A minibinder against a sugar-binding domain-containing protein

The starting design was a 63-residue minibinder set against a sugar-binding domain-containing protein from Limosilactobacillus fermentum. All structures and shifts in binding described here were computed, not measured in the lab.

Starting design: MAEEFGFNVQASPGGIVYAFRKQDPESEAKSREVIDAYERGEIDFDEAVAQKYLIGIEERRRQ

Target: MDAFSRQEADDLTFTQYLGENMKYRSSSGSMRMVQKAASSYDAGYTTIPGPLYIVNDQVRQGLIQEPSMTEAFENAAQMDMLLSGLGTIESINAIPAWRSAKEAIFPGVDLDQVAEMAFGRPYDINGNFLIDQANDKTFSLPLEQILQVPRRFAVVQHRSKASAALGALRGGFFTDMIFTETIAMKVQKLL

This is the structural model for those sequences.
């Protein structure tokens, strides 16, 4: 049953701002979520068709500059609000292409320091992203622009580690956070 | 807990914690209703998240 109230929304556009963290055979992903949200409001949408990581700098920059991508990246750059889950390093391990290429995707990152992932990028428990701009292989709106979106909603579910939530809190990645009491209690114990 | 990081908090016993920086009074009242509905078992976590996000969209549209 649809939990959303439906409205006509001529002034809304939904946009994808990250490429797909695809398991190649998965039926879920950011593109589908954007399409579903837009359908609920009878609104327009744009997507970013492509993988979440593109290691080759020329390929990544070339795709961003393609005329067919212009509207999507312009819409993403103008976001008023975003919704994000916290990713896990385990999701990288679950995708063979990412698992075998971790050093190329995350150059110089000490994986032992990773609390978890936000916006496709690893961060530590103190809220410091572990990839700088020069080494950011994510096919997406640039991280600094993502962090400038005025309303940034995070969903932290029971599968997320308390260290992930703590790092996100310390780093100020989000303006709004929704989590279960179980996670809140685990974060309190880390403090 | 989240207050130590500059958040205001709305919560249900044994359920959801919503940490936020700003909400107008209409959004705050609607957010309370969502949290209460979750506590009563009328909606699940995913539905509560969806409704909270919609409240944020509607708040932005009033501006």
């Amino acid at each position: 049953m649809d939990a959303f109230s439906r409205q006509e929304a001529d002034d809304l556009t939904f946009t994808q701002y990250l490429g797909e963290n695809m398991k190649y055979r998965s039926s879920s992903g950011s593109m589908r979520m954007v399409q579903k949200a837009a359908s609920s409001y009878d609104a327009g949408y744009t997507t970013i068709p492509g993988p979440l990581y593109i290691v080759n700098d020329q390929v990544r920059q070339g795709l961003i500059q393609e005329p067919s991508m212009t509207e999507a990246f312009e819409n993403a750059a103008q976001m008023d609000m975003l919704l994000s889950g916290l990713g896990t390093i385990e999701s990288i391990n679950a995708i063979p292409a990412w698992r075998s290429a971790k050093e190329a995707i995350f150059p110089g990152v000490d994986l032992d320091q990773v609390a978890e992932m936000a916006f496709g990028r690893p961060y530590d428990i103190n809220g410091n992203f572990l990839i700088d701009q020069a080494n950011d292989k994510t096919f997406s709106l640039p991280l600094e622009q993502i962090l400038q979106v005025p309303r940034r909603f995070a969903v932290v579910q029971h599968r997320s580690k308390a260290s992930a939530a703590l790092g996100a809190l310390r780093g100020g990645f989000f303006t709004d956070m929704i989590f279960t009491e179980t996670i809140a209690m685990k974060v309190q114990k880390l403090l | 807990m989240a207050e130590e990081f500059g958040f205001n908090v709305q919560a249900s016993p044994g359920g959801i914690v919503y940490a936020f920086r700003k909400q107008d009074p209409e959004s705050e009242a609607k957010s309370r209703e969502v949290i209460d509905a979750y506590e009563r078992g009328e909606i699940d976590f995913d539905e509560a998240v969806a409704q909270k996000y919609l409240i944020g969209i509607e708040e932005r549209r009033r501006q």

The binder sat on the target in three ways. Its second strand paired with a target strand, with backbone hydrogen bonds from binder Gly15, Val17 and Ala19 to target Glu181, Phe179 and Met177. Its N-terminal loop laid Met1, Phe5 and Phe7 on a largely nonpolar surface around target Leu169 and Phe179. Its second helix ran from target Val155 and Ile178 past Phe153 and Tyr41, ending in salt bridges.

Each mutant was made from the current lead, the best design up to that point, and compared with it. Changes always refer to binder residues.

1. Leu54→Gly removed a helix side chain that rested on target Tyr41. Our calculations indicated that the change disfavored complex formation, and the starting design remained the current lead. The mutant could not be placed reliably on the target. Glycine probably cost both the nonpolar contact and some helix stability.

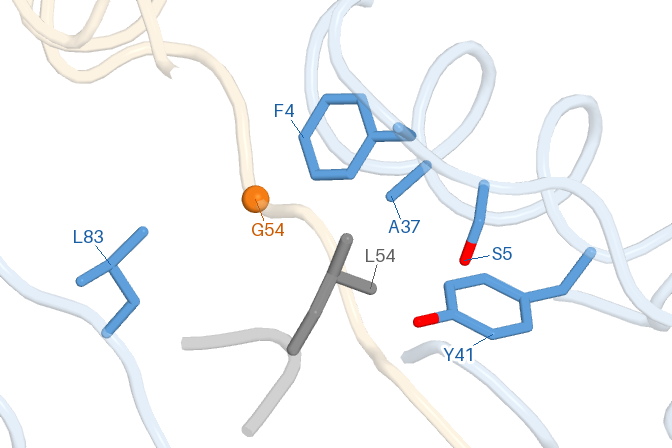
Leu54→Gly laid onto the earlier design's pose near target Phe4, Ala37 and Tyr41, with the old side chain gray, the new residue orange and target residues blue. Throughout, dashed lines are the polar contacts of just the one model drawn; the description keeps to bonds found in a majority of the models.

2. Ile16→Trp enlarged a strand residue that only grazed target Phe179. It was predicted to weaken binding and was dropped. No dependable arrangement of the complex emerged. A bulky indole may fit poorly beside the paired strands, where a β-branched residue also helps keep the backbone extended.

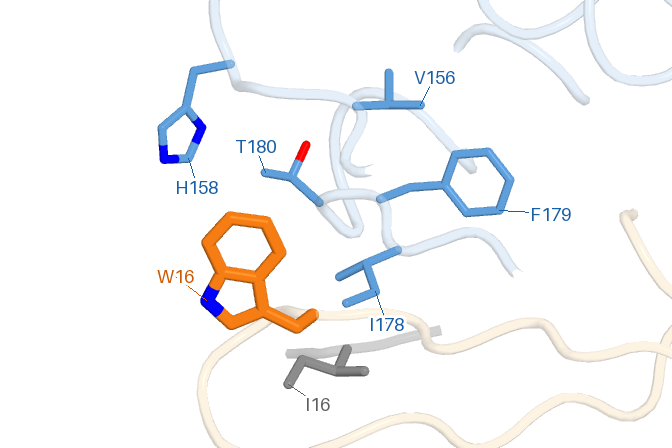
Ile16→Trp beside target Ile178, Phe179 and Thr180.

3. Tyr53→Trp altered a helix residue lying against target Met81, Leu83 and Phe153. For this mutant, the modelled association was favored over the current lead, and Trp53 was carried forward. Tryptophan kept target Leu83 and Phe153 and reached Phe4 and Phe14, while binder Tyr18 stopped packing against target Asp176. The larger ring system probably filled this aromatic pocket more completely.

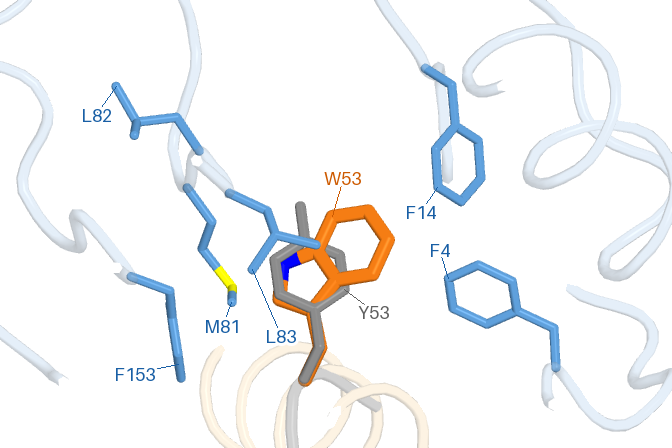
Tyr53→Trp among target Phe4, Phe14, Met81, Leu83 and Phe153.

4. Met1→Leu replaced the loop residue nestled against target Phe179, Ala184, Val187 and Gln188. So changed, the binder was expected to bind far less strongly, and Met1 stayed. Its position on the target became uncertain. Since leucine is also nonpolar, the site may need methionine's long, flexible, unbranched shape.

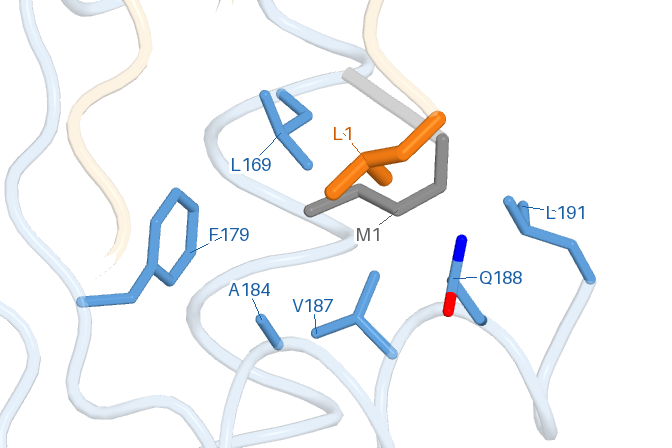
Met1→Leu near target Phe179, Ala184, Val187 and Gln188.

5. Phe7→Asn put a small amide where a loop ring had touched target Leu169, Thr175 and Met177. The calculations flagged a possible large loss of affinity, and the change was discarded. No trustworthy bound structure resulted. Asparagine is presumably too short and polar to cover the target's leucine and methionine.

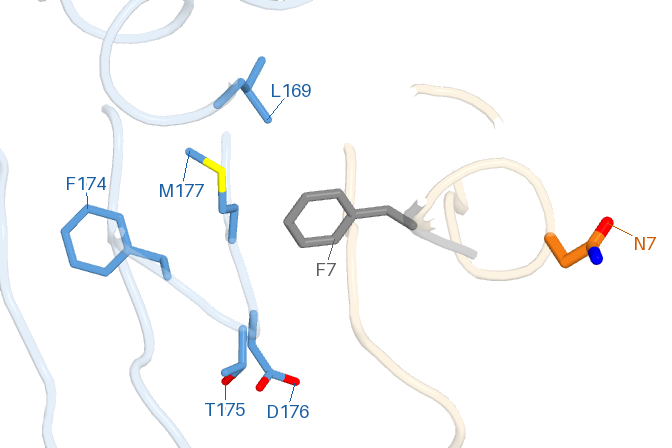
Phe7→Asn laid onto the earlier design's pose, with target Leu169, Thr175 and Met177.

6. Tyr18→Phe removed the hydroxyl from a strand residue leaning on target Ile178. Our calculations indicated that this favored complex formation, so the mutant, with Phe18 and Trp53, became the current lead. The ring kept its contact, binder Ile16 now also met target Ile178, and binder Gly15 gained a backbone hydrogen bond to target Glu181, although binder Ile57 left target Met81. A wholly nonpolar ring may have let the strand settle closer.

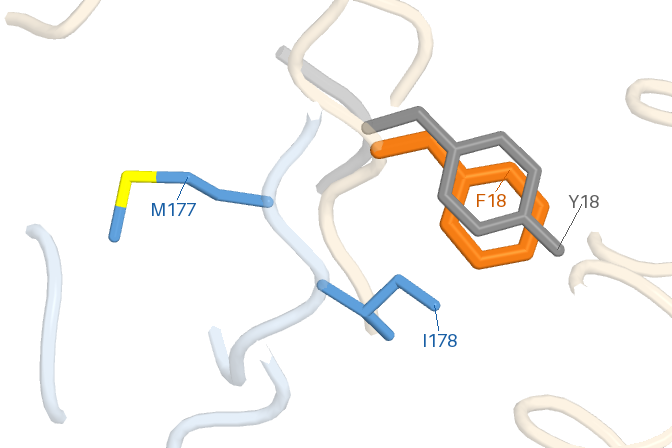
Tyr18→Phe beside target Met177 and Ile178.

7. Phe5→Asp placed a negative charge at a loop position lying across target Leu169 and Arg170. It was predicted to weaken binding greatly and was not kept. Aspartate found no lasting partner, even in that arginine, and binder Met1 and Phe7 lost some packing too. The loop's nonpolar residues seem to support one another.

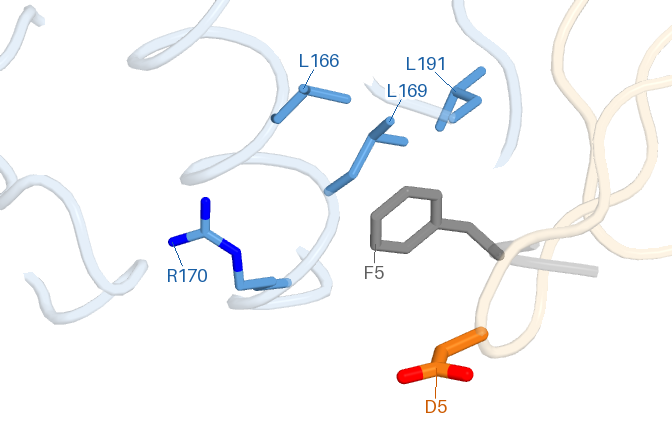
Phe5→Asp near target Leu166, Leu169 and Arg170.

8. Val17→Pro changed a strand residue that met target Phe179 through both backbone hydrogen bonding and packing. The computed association was strongly disfavored relative to the current lead, which stood. The mutant had no well-defined placement. Proline lacks a backbone NH and distorts strands, so it probably broke the pairing.

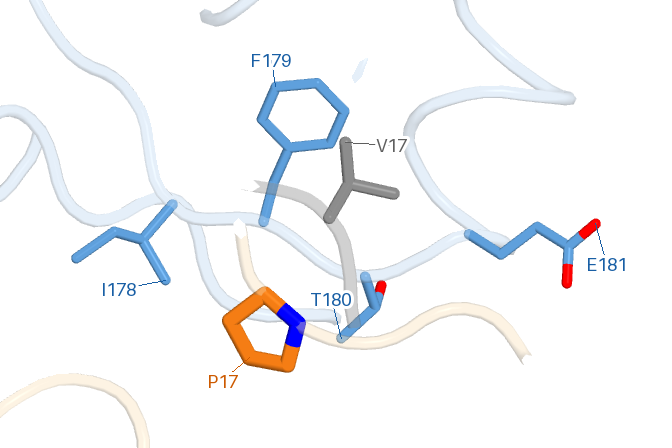
Val17→Pro laid onto the earlier design's pose, along target Ile178 to Glu181.

9. Ile16→Val trimmed one carbon from a side chain now touching target Ile178. With this change, the binder was expected to bind about as strongly, and Ile16 was retained. Valine only brushed the target strand, and a hydrogen bond from binder Gly15 to target Glu181 disappeared. A compact β-branched residue apparently sufficed here.

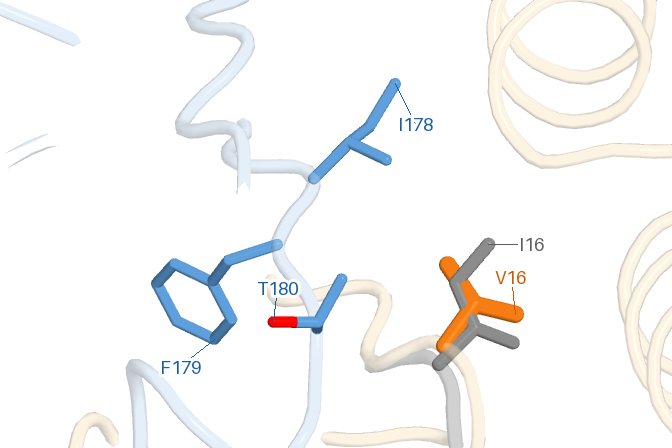
Ile16→Val beside target Ile178, Phe179 and Thr180.

10. Phe7→Trp enlarged the ring seated on target Leu169, Thr175 and Met177. The prediction pointed to a large loss of affinity, so Phe7 stayed. Tryptophan kept those partners and added target Phe174 and Asp176, but binder Ile57 lost target Phe14, and binder Glu58 lost a hydrogen bond to target Tyr41. The extra bulk may have shifted the whole binder, buying local contact at a distant cost.

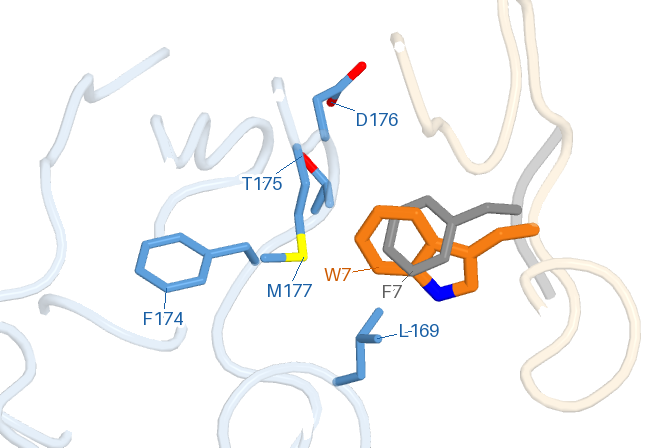
Phe7→Trp with target Leu169 and Phe174 to Met177.

11. Ala19→Leu extended a strand residue whose backbone bonded to target Met177. Our calculations indicated that the change was roughly neutral toward complex formation, and it was not adopted. Leucine preserved the bond and lay against target Met177 and Phe179, while binder Met1 traded target Phe179 and Ala184 for Leu191. The two side chains may have competed for one surface.

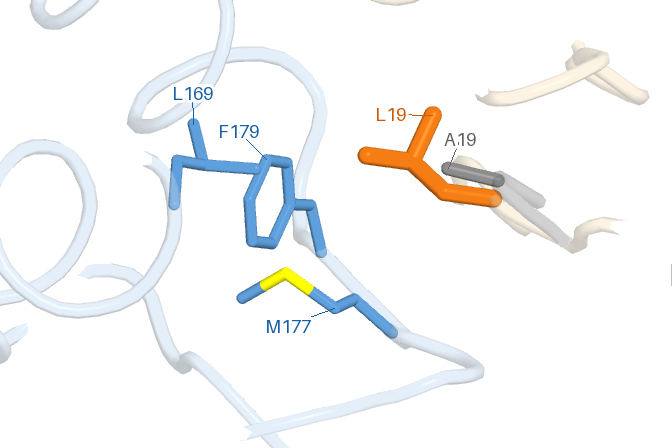
Ala19→Leu near target Leu169, Met177 and Phe179.

12. Glu59→Arg reversed the charge of a helix residue salt-bridged to target Arg151. It was predicted to weaken binding sharply and was rejected. Two positive groups now sat close together, and hydrogen bonds to target Glu181 and Tyr41 were lost elsewhere. Turning attraction into repulsion was the likely cause.

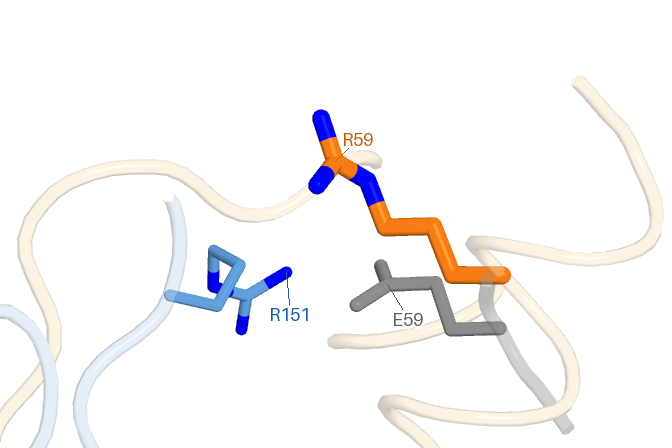
Glu59→Arg beside target Arg151.

13. Arg61→Leu replaced a helix residue that formed a salt bridge with target Asp11, bonded to the backbone of target Glu8 and touched target Ala9 and Leu12. The modelled association was on par with the current lead, which was retained. Leucine merely skimmed target Gln7. Arginine's interactions apparently added little, perhaps because water competes for polar groups at an interface's edge.

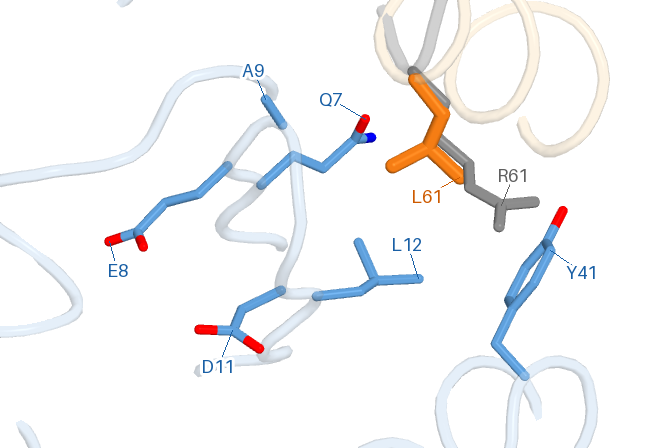
Arg61→Leu near target Gln7, Glu8, Asp11 and Leu12.

14. Phe5→Leu exchanged the ring spanning target Leu169 and Arg170 for a smaller nonpolar group. This binder was expected to bind much less strongly, and Phe5 stayed. Leucine held target Leu169 but missed Arg170, and binder Phe7 slipped off target Met177. Together with the aspartate result, this suggests that the position needs a broad, flat ring.

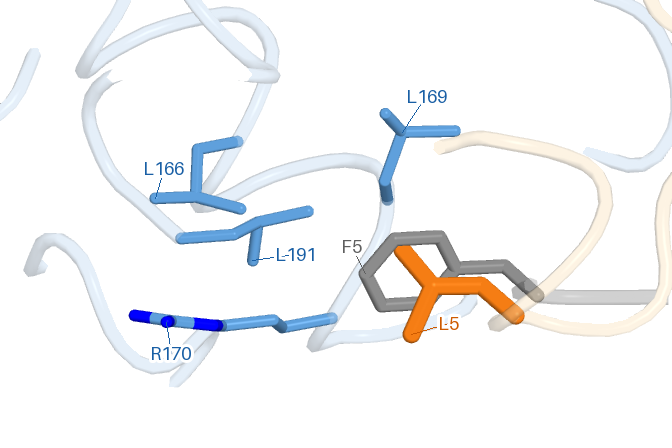
Phe5→Leu near target Leu166, Leu169 and Arg170.

15. Met1→Lys introduced a charge where the current lead touched target Leu169, Phe179, Ala184 and Val187. The calculations flagged a possible steep fall in affinity, and the change was set aside. Lysine contacted only target Gln188. Although unbranched like methionine, it probably could not bury its charged tip in that nonpolar patch.

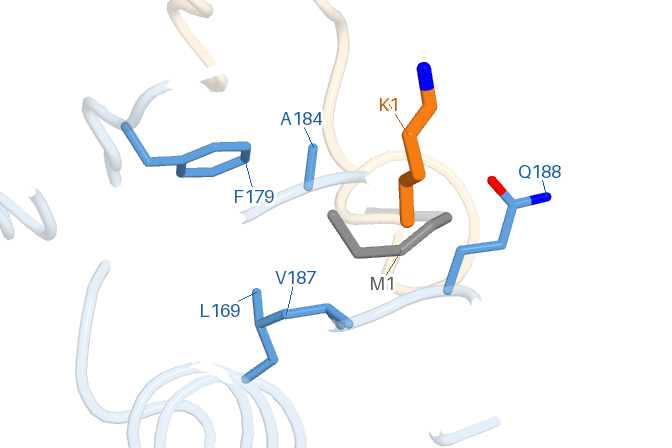
Met1→Lys with target Leu169, Phe179, Ala184, Val187 and Gln188.

16. Phe20→Arg changed a strand residue in only faint contact with target Thr175 and Asp176. Our calculations indicated that it strongly disfavored complex formation, so Phe20 remained. Arginine lay against target Asp176 but also approached target Arg151, and the binder's helix lost contacts with target Phe14, Tyr41 and Phe179. Repulsion plausibly outweighed any attraction to the aspartate.

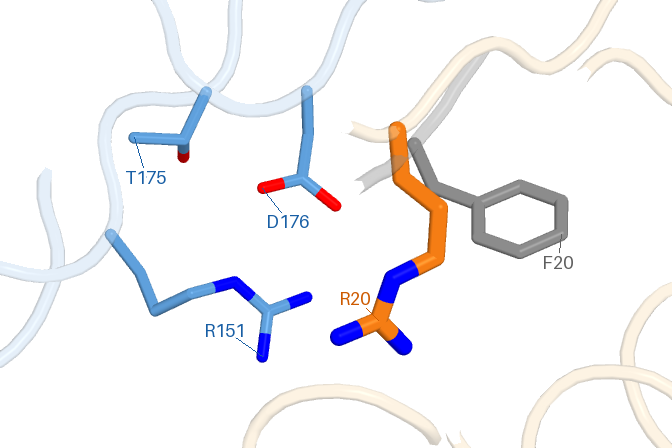
Phe20→Arg near target Arg151, Thr175 and Asp176.

17. Ala19→Arg added a long, charged side chain to the residue paired with the backbone of target Met177. It was predicted to weaken binding severely and was dropped. The bound arrangement could not be established. Because leucine had been tolerated here, charge or excess length near the nonpolar patch was the likely problem.

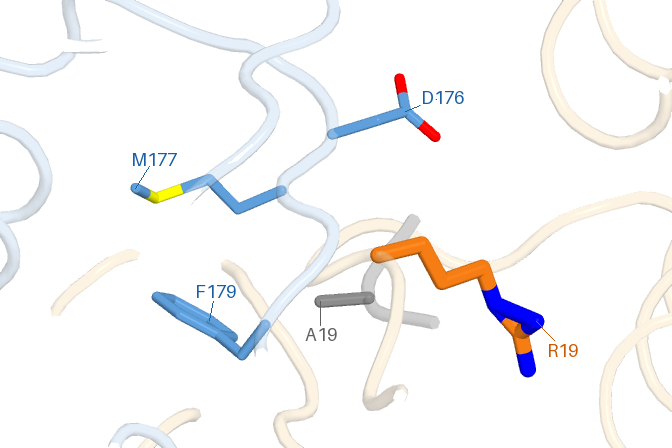
Ala19→Arg beside target Asp176, Met177 and Phe179.

18. Val49→Ala shrank a helix residue pressed against target Val155 and Ile178. The computed association was favored over the current lead, and Ala49 was kept. Alanine retained both partners and binder Phe45 gained target Val156, though a hydrogen bond from binder Gly15 to target Glu181 was lost. Closer seating or alanine's preference for helices may have helped, but the contacts alone do not explain the gain.

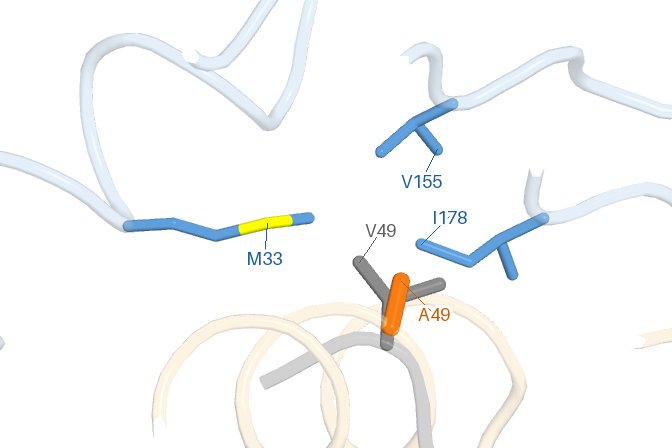
Val49→Ala near target Met33, Val155 and Ile178.

The best design overall carried Tyr18→Phe + Val49→Ala + Tyr53→Trp. It was predicted to bind far better than the starting design, and its interface was modelled with confidence.

Final design: MAEEFGFNVQASPGGIVFAFRKQDPESEAKSREVIDAYERGEIDFDEAAAQKWLIGIEERRRQ

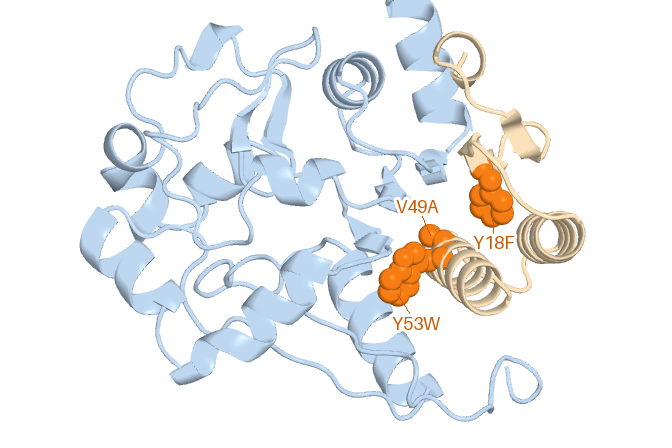
The whole final complex, with the target pale blue, the binder pale orange and the changed side chains Phe18, Ala49 and Trp53 as orange spheres.

Against this target, the predictions favored an intact strand pairing flanked by well-fitted nonpolar side chains. The binder's loop was especially demanding: it did best with methionine at position 1 and phenylalanine at 5 and 7, and even nonpolar substitutes fared badly. Its strand was suited by a compact β-branched residue at 16, valine at 17, phenylalanine at 18 and alanine or leucine at 19.

On the binder's helix, the predictions favored a small residue at 49, tryptophan at 53 for the aromatic pocket, leucine over glycine at 54 and glutamate at 59 opposite target Arg151. Binder Arg61 appeared dispensable, while binder Phe45 and Ile57 packed broadly but were never varied. The calculations argued against proline in the paired strand, tryptophan at 7 or 16, polar or charged groups on the target's Leu169 and Phe179 patch, and positive charge near target Arg151.